Side-chain substitutions in a minibinder against a bacterial plasmid stabilization protein

An arginine projecting from a helix, with acidic residues close on either side, was the most distinctive residue of the site studied on the target, a bacterial plasmid stabilization protein. Beside it lay a largely hydrophobic strand surface bordered by loops. All structures and binding outcomes described here were predicted, and none was measured.

Target sequence: MTIFYEERFEFDISEVVEYISEDSRAKGKKFAREIRQAILKIPAFPYKHRQSIYFKDDTIRDLIYKGYVIAYMIDEESESITILGMIKYKEKW

Starting design, a helical minibinder of 67 residues: MSEEEKREKIKAYIAMQYFLKAKKKYKGNKEALEKLFKEMVKELKSYGFSEEEAKSIAEEVIKKLKQ

In the starting model, the binder's first helix supplied most of the interface. Its Tyr13 lay against target Phe55, Ala71, Leu84 and Gly85, while its Lys6 and Lys9 formed salt bridges with target Asp75 and Asp57, respectively. The target's arginine, Arg8, was engaged by binder Gln17 and Tyr18 and, from the second helix, Glu43.

In the variant combining Ile10 to Arg with Tyr13 to Asn, predicted binding was far weaker than in the starting design. Binder Ile10 had only grazed target Glu6 and Leu84, whereas Tyr13 had covered the hydrophobic patch. The variant could not be placed reliably. A small polar asparagine probably covered that patch poorly, although the two substitutions were not separated.

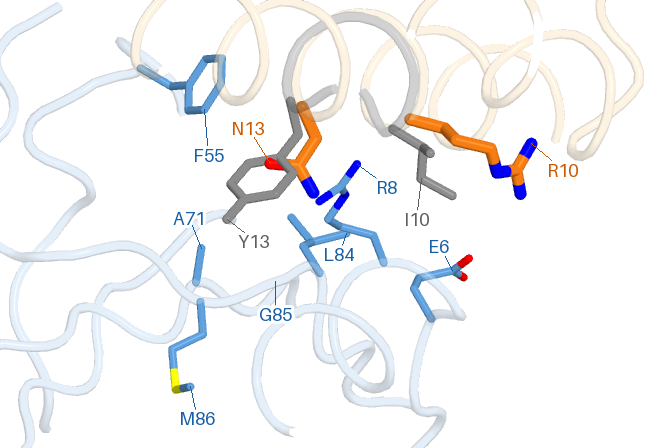
Tyr13 to Asn and Ile10 to Arg, laid onto the earlier pose near target Glu6, Phe55 and Leu84, with old side chains gray, new ones orange and target residues blue. Dashes in these pictures mark polar contacts in a single prediction; some don't hold up in repeat predictions, and the text doesn't count them.

For Ile10 to Val with Leu20 to Asn, the prediction was that binding went sharply down. Leu20, further along the binder's first helix, had rested against target Tyr54 and Trp93, and no dependable complex emerged for the variant. An amide may have suited those aromatic rings poorly, but the shorter side chain at position 10 could also have contributed.

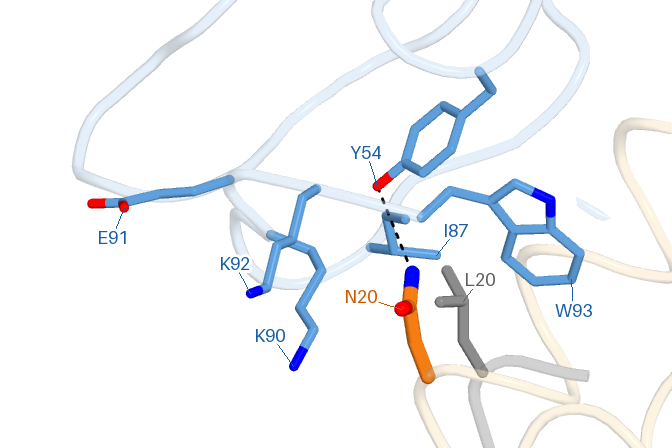
Leu20 to Asn, with target Tyr54, Ile87 and Trp93.

The Lys9 to Leu variant was predicted to leave the binder much less able to bind the target. Besides pairing with target Asp57, the lysine had hydrogen-bonded to Thr59 and lain against Met73. Leucine could offer only nonpolar contact, and the lack of a credible pose suggested that the charged tip mattered.

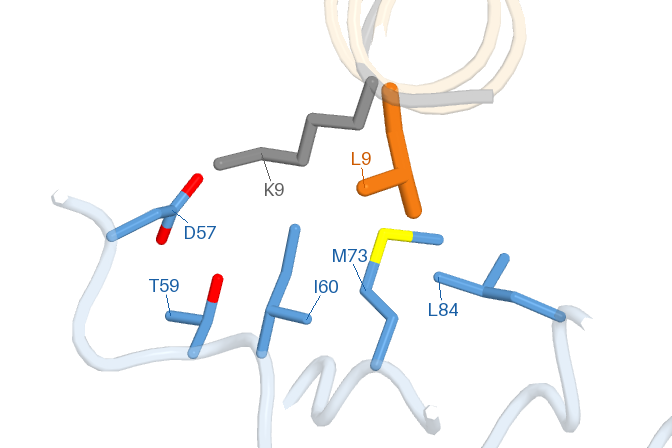
Lys9 to Leu, laid onto the earlier pose beside target Asp57, Thr59 and Met73.

Owing to Gln17 to His, the modelled complex strengthened. The glutamine had hydrogen-bonded to target Arg8 and Asp12 and touched Arg8 and Ile87. Histidine kept only the hydrogen bond and packing with Arg8, so the contacts did not readily explain the gain. One possibility was that a less flexible ring, able to accept a hydrogen bond when neutral, held the arginine at a lower entropic cost. His17 was carried forward.

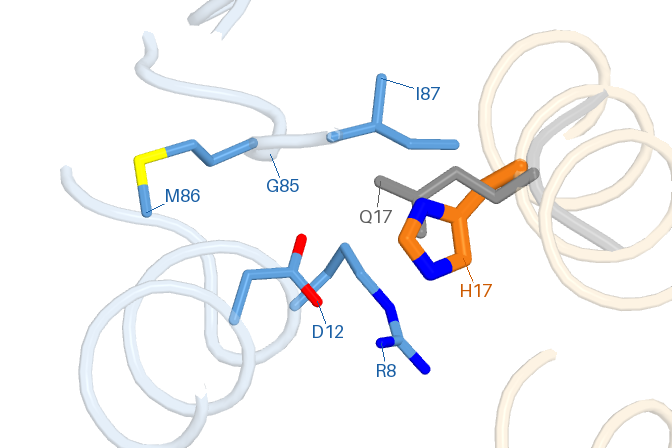
Gln17 to His, with target Arg8, Asp12 and Ile87.

Incorporating Ile10 to Arg and Tyr13 to Trp greatly reduced predicted affinity relative to the best design so far. Binder Arg10 gained a salt bridge with target Glu6. The tryptophan kept the tyrosine's target partners, which by now included Arg8, and added Ile87. These richer contacts did not account for the loss, though the larger side chains may have fitted with strain.

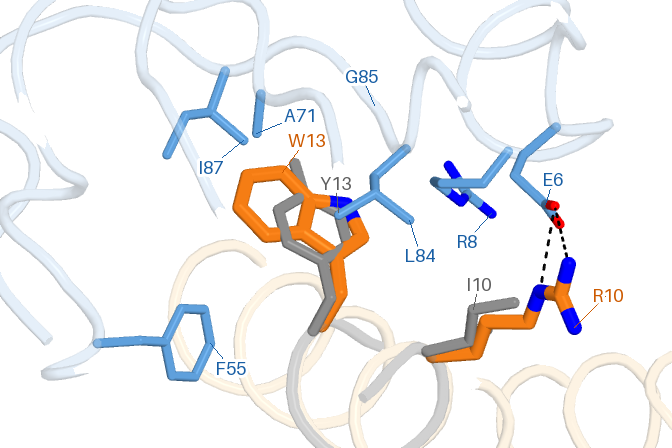
Tyr13 to Trp and Ile10 to Arg, with target Glu6, Arg8, Phe55, Leu84 and Ile87.

In the variant with His17 to Phe and Tyr18 to Met, the computed association was far weaker than in the best design so far. Both original residues had hydrogen-bonded to target Arg8. Phenylalanine instead lay against target Arg8, Leu84, Gly85 and Ile87, and methionine scarcely reached Arg8. Hydrogen bonds from binder Met1 to target Asp75 and from binder Tyr47 to target Glu6 also disappeared. Added packing apparently did not repay the lost polar interactions.

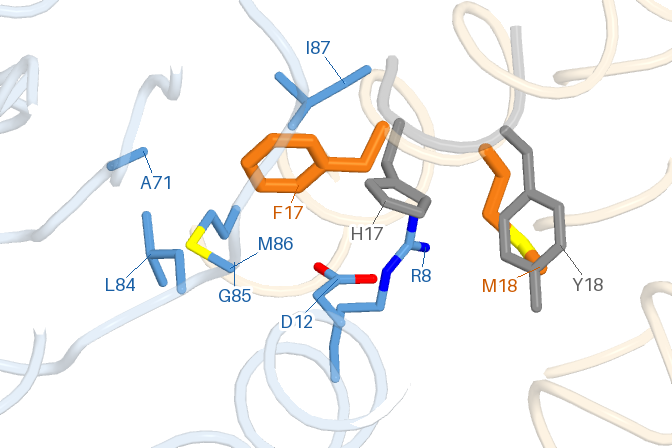
His17 to Phe and Tyr18 to Met, with target Arg8, Leu84, Gly85 and Ile87.

For Lys9 to Asn, predicted binding fell steeply. The model gave no trustworthy placement of the binder. Asparagine, although polar, was uncharged and probably too short to replace the lysine's links to target Asp57 and Thr59 or its contact with Met73.

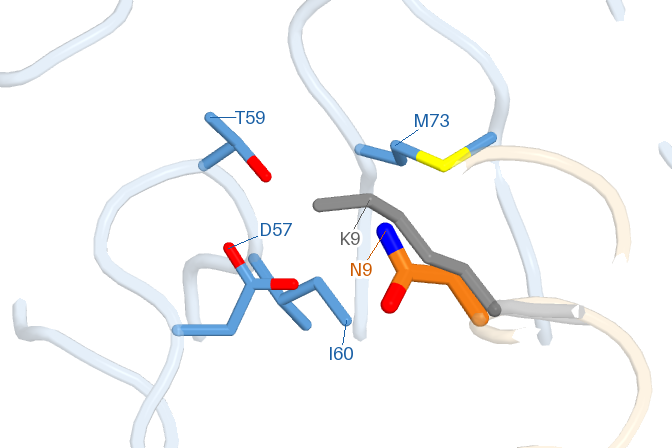
Lys9 to Asn, laid onto the earlier pose beside target Asp57, Thr59 and Met73.

The variant pairing Tyr13 to Leu with Glu43 to Trp was expected to be far less able to bind the target. Binder Tyr13 had spanned the hydrophobic patch and touched target Arg8, with which binder Glu43 had formed a salt bridge. The variant's position on the target remained unresolved. Losing the central ring, the charge pair or both could have been responsible.

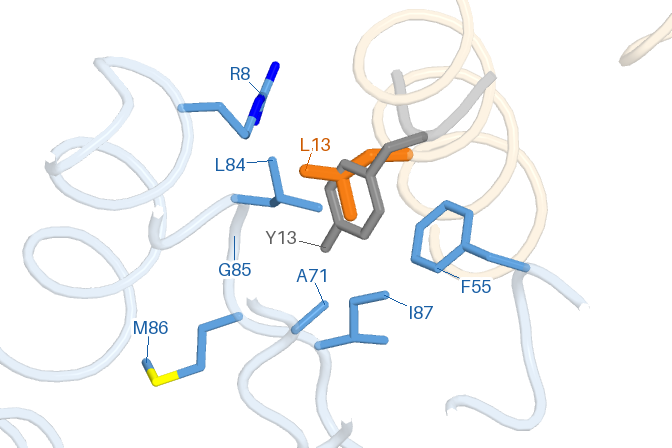
Tyr13 to Leu, with target Arg8, Phe55, Ala71, Leu84 and Gly85.

Owing to Lys6 to Ala, the predicted complex weakened severely. Near the start of the first helix, the lysine had lain along target Met73 and Asp75, with a salt bridge to Asp75 and a hydrogen bond to Ser78. No reliable pose was found with alanine, consistent with the loss of an anchor at this end of the interface.

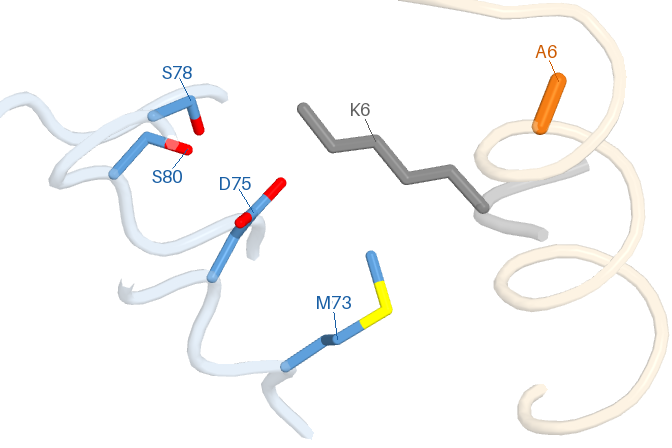
Lys6 to Ala, with target Met73, Asp75 and Ser78.

Incorporating Ile14 to Pro and Tyr47 to Lys sharply reduced predicted affinity. Binder Ile14 had contacted target Arg8, and Tyr47, on the second helix, had packed against and hydrogen-bonded to target Glu6. The variant's binding mode was uncertain. Proline, which lacks a backbone amide hydrogen, may have disrupted the first helix, but this pair alone could not establish the cause.

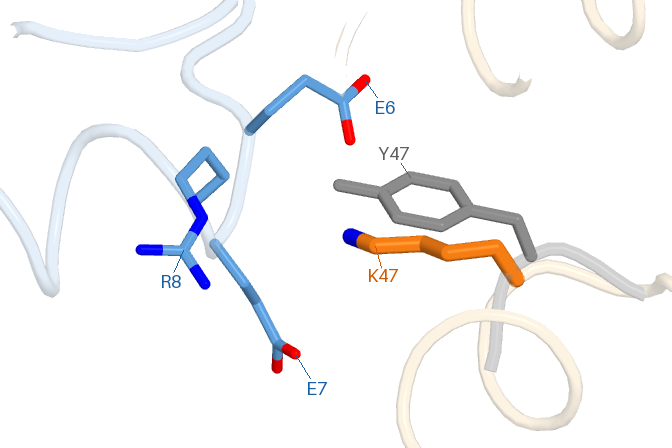
Tyr47 to Lys, laid onto the earlier pose beside target Glu6, Glu7 and Arg8.

With Tyr13 to Val and Tyr18 to Asp, the computed complex was weaker by a wide margin, and no convincing arrangement was obtained. Valine was probably too small to span the target surface from Phe55 to Gly85 as tyrosine had. Aspartate replaced a hydrogen-bonding partner of target Arg8, and its complementary charge did not rescue the pair. Both new residues also tend to be unfavorable in helices.

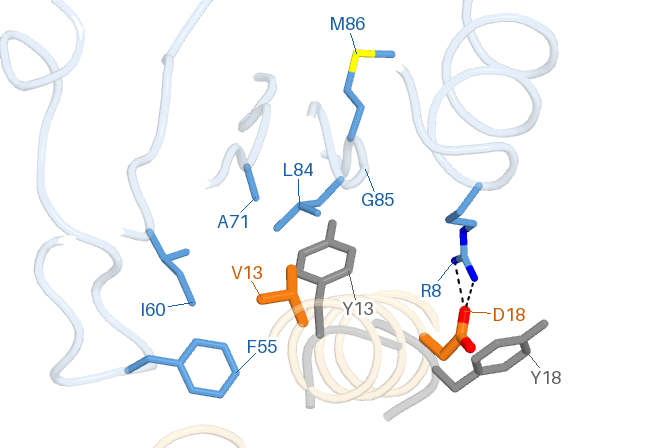
Tyr13 to Val and Tyr18 to Asp, with target Arg8, Phe55, Ala71 and Leu84.

In the Met16 to Phe variant, modelled binding was weaker than in the best design so far. The methionine had reached from the first helix to target Tyr54 and Phe55. Phenylalanine kept both and added Ile87, while binder Tyr47 lost its packing against target Glu6. A flexible chain may have fitted beside the aromatic pair more easily than a rigid ring.

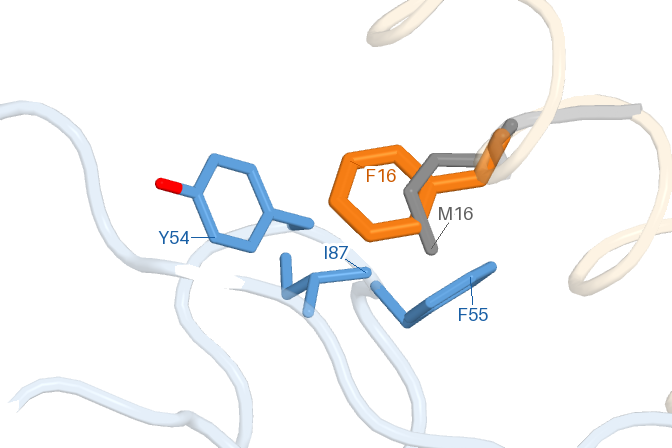
Met16 to Phe, with target Tyr54, Phe55 and Ile87.

The prediction for Ala12 to Leu with Leu20 to Thr was that binding went down. Binder position 12 touched target Phe55 with either side chain, whereas position 20 exchanged target Tyr54 for Ile87. Binder Lys21 also came close to target Arg8. The lost aromatic contact and repulsion between like charges were both plausible causes.

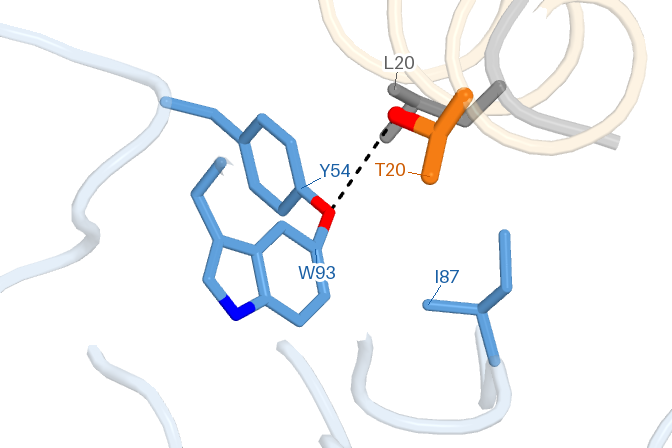
Leu20 to Thr, with target Tyr54, Ile87 and Trp93.

Lys9 to Val with Tyr47 to Arg was predicted to leave the binder less able to bind. Valine gave up the polar links to target Asp57 and Thr59 and nestled among Ile60, Met73 and Leu84. Binder Arg47 formed salt bridges with target Glu6 and Glu7 but also approached the positive Arg8. The new contacts seemed insufficient to offset the lost links and the added repulsion.

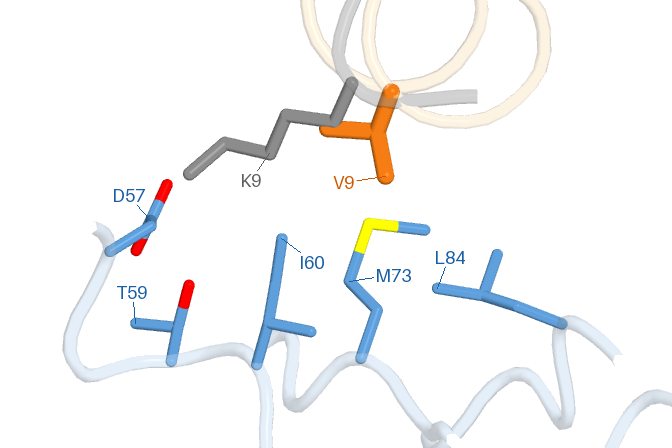
Lys9 to Val, with target Asp57, Thr59, Ile60, Met73 and Leu84.

After Lys9 to Arg and Tyr47 to Asn, the modelled complex stayed about as strong as before. Arginine preserved the salt bridge to target Asp57 and the contact with Met73, losing the hydrogen bond to Thr59 but reaching Ile60. Asparagine only brushed target Glu6 and Glu7, and binder Tyr18 lost its hydrogen bond to target Arg8. Either long cation therefore appeared acceptable at position 9, though opposing effects could have cancelled. Neither substitution was retained.

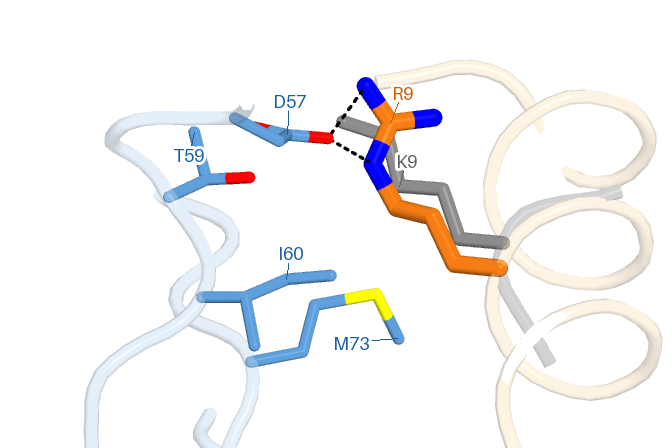
Lys9 to Arg, with target Asp57, Thr59, Ile60 and Met73.

Incorporating Tyr47 to Lys and Ile62 to Val boosted predicted affinity. Lysine replaced the tyrosine's hydrogen bond and packing at target Glu6 with a salt bridge, and binder Ile10 settled against the same glutamate. Position 62, on the binder's third helix, made no persistent target contact in either form. The charge pair was the likelier cause, although it was not isolated, and the result pointed to proline as the problem when Lys47 had appeared earlier. Both substitutions were carried forward.

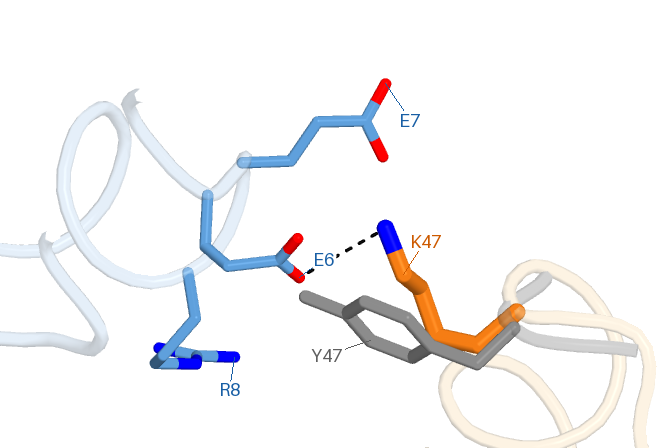
Tyr47 to Lys, with target Glu6, Glu7 and Arg8.

In the Glu43 to Pro variant, the predicted hold on the target was far weaker than in the best design so far. The glutamate's salt bridge with target Arg8 was lost, and proline made no lasting contact in its place. The missing charge could not be distinguished from possible distortion of the second helix.

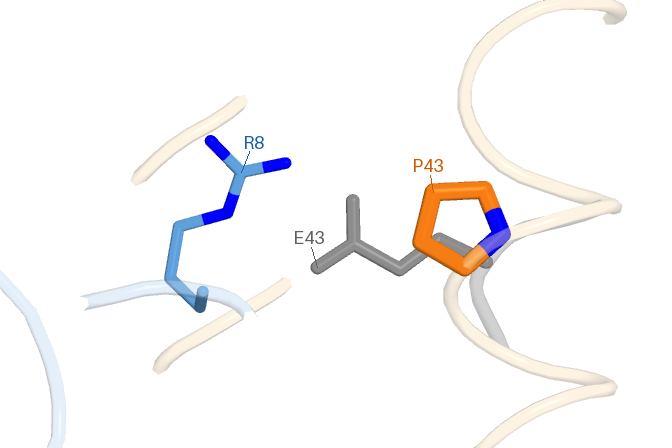
Glu43 to Pro, with target Arg8.

For Tyr26 to Gly with Ile57 to Ala, computed binding went up. Neither binder position, the first in a loop and the second on the third helix, touched the target consistently before or after. The only contact change was that binder Ala12 no longer rested on target Phe55, which did not explain the gain. An indirect effect on the arrangement of the helices was possible. Both substitutions were kept.

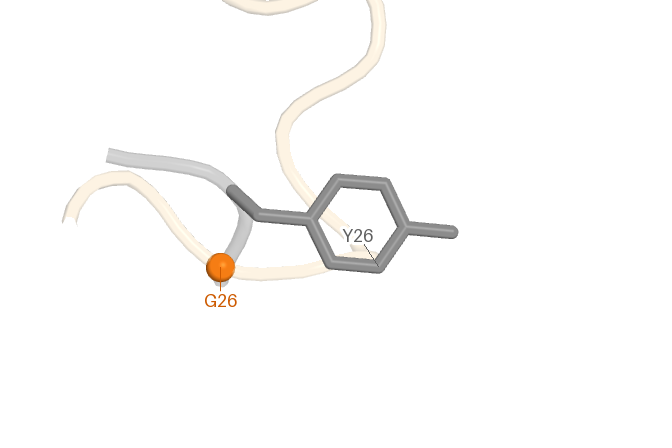
Tyr26 to Gly, with no target residue near enough to be drawn.

The variant with Tyr18 to Phe and Glu43 to Pro was expected to be much less able to bind than the best design so far, and it had no well-defined pose. Binder Tyr18 had by then only skimmed target Arg8, whereas Glu43 had still formed its salt bridge. The proline, already damaging alone, probably accounted for much of the loss.

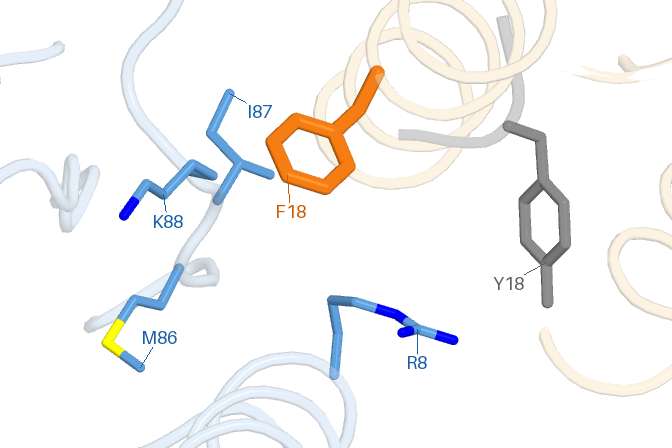
Tyr18 to Phe, laid onto the earlier pose near target Arg8, Met86 and Ile87.

The best design overall carried Gln17 to His, Tyr26 to Gly, Tyr47 to Lys, Ile57 to Ala and Ile62 to Val. It was predicted to bind far better than the starting design, and its interface was modelled with confidence.

Final sequence: MSEEEKREKIKAYIAMHYFLKAKKKGKGNKEALEKLFKEMVKELKSKGFSEEEAKSAAEEVVKKLKQ

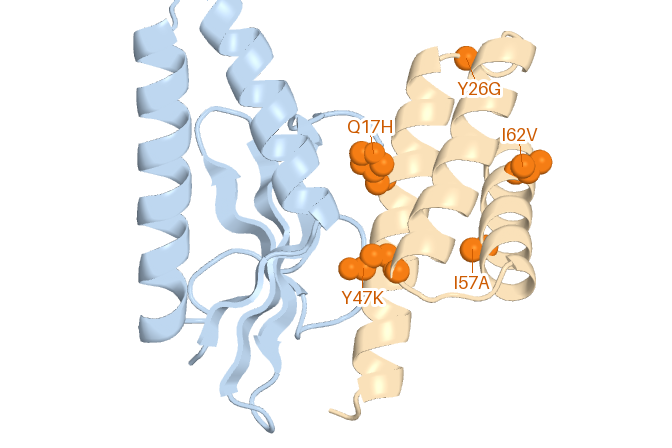
The whole final complex, with the target pale blue, the binder pale orange and the side chains that differ from the start as orange spheres.

Taken together, the predictions favored a helix with a hydrophobic center and matched charges around it. In the center, they favored binder Tyr13 over target Phe55, Ala71, Leu84 and Gly85, a flexible Met16 against target Tyr54 and Phe55, and Leu20 beside target Tyr54, although positions 13 and 20 were changed only alongside others. At one edge, they favored long cationic side chains, with binder Lys6 facing target Asp75 and lysine or perhaps arginine at position 9 facing target Asp57. At the other, target Arg8 was best met by binder His17 and Glu43, and target Glu6 probably by binder Lys47. The predictions disfavored removing these salt bridges, placing proline in the contacting helices and adding bulk merely to gain contacts, and they hinted that positive charges should be kept away from target Arg8.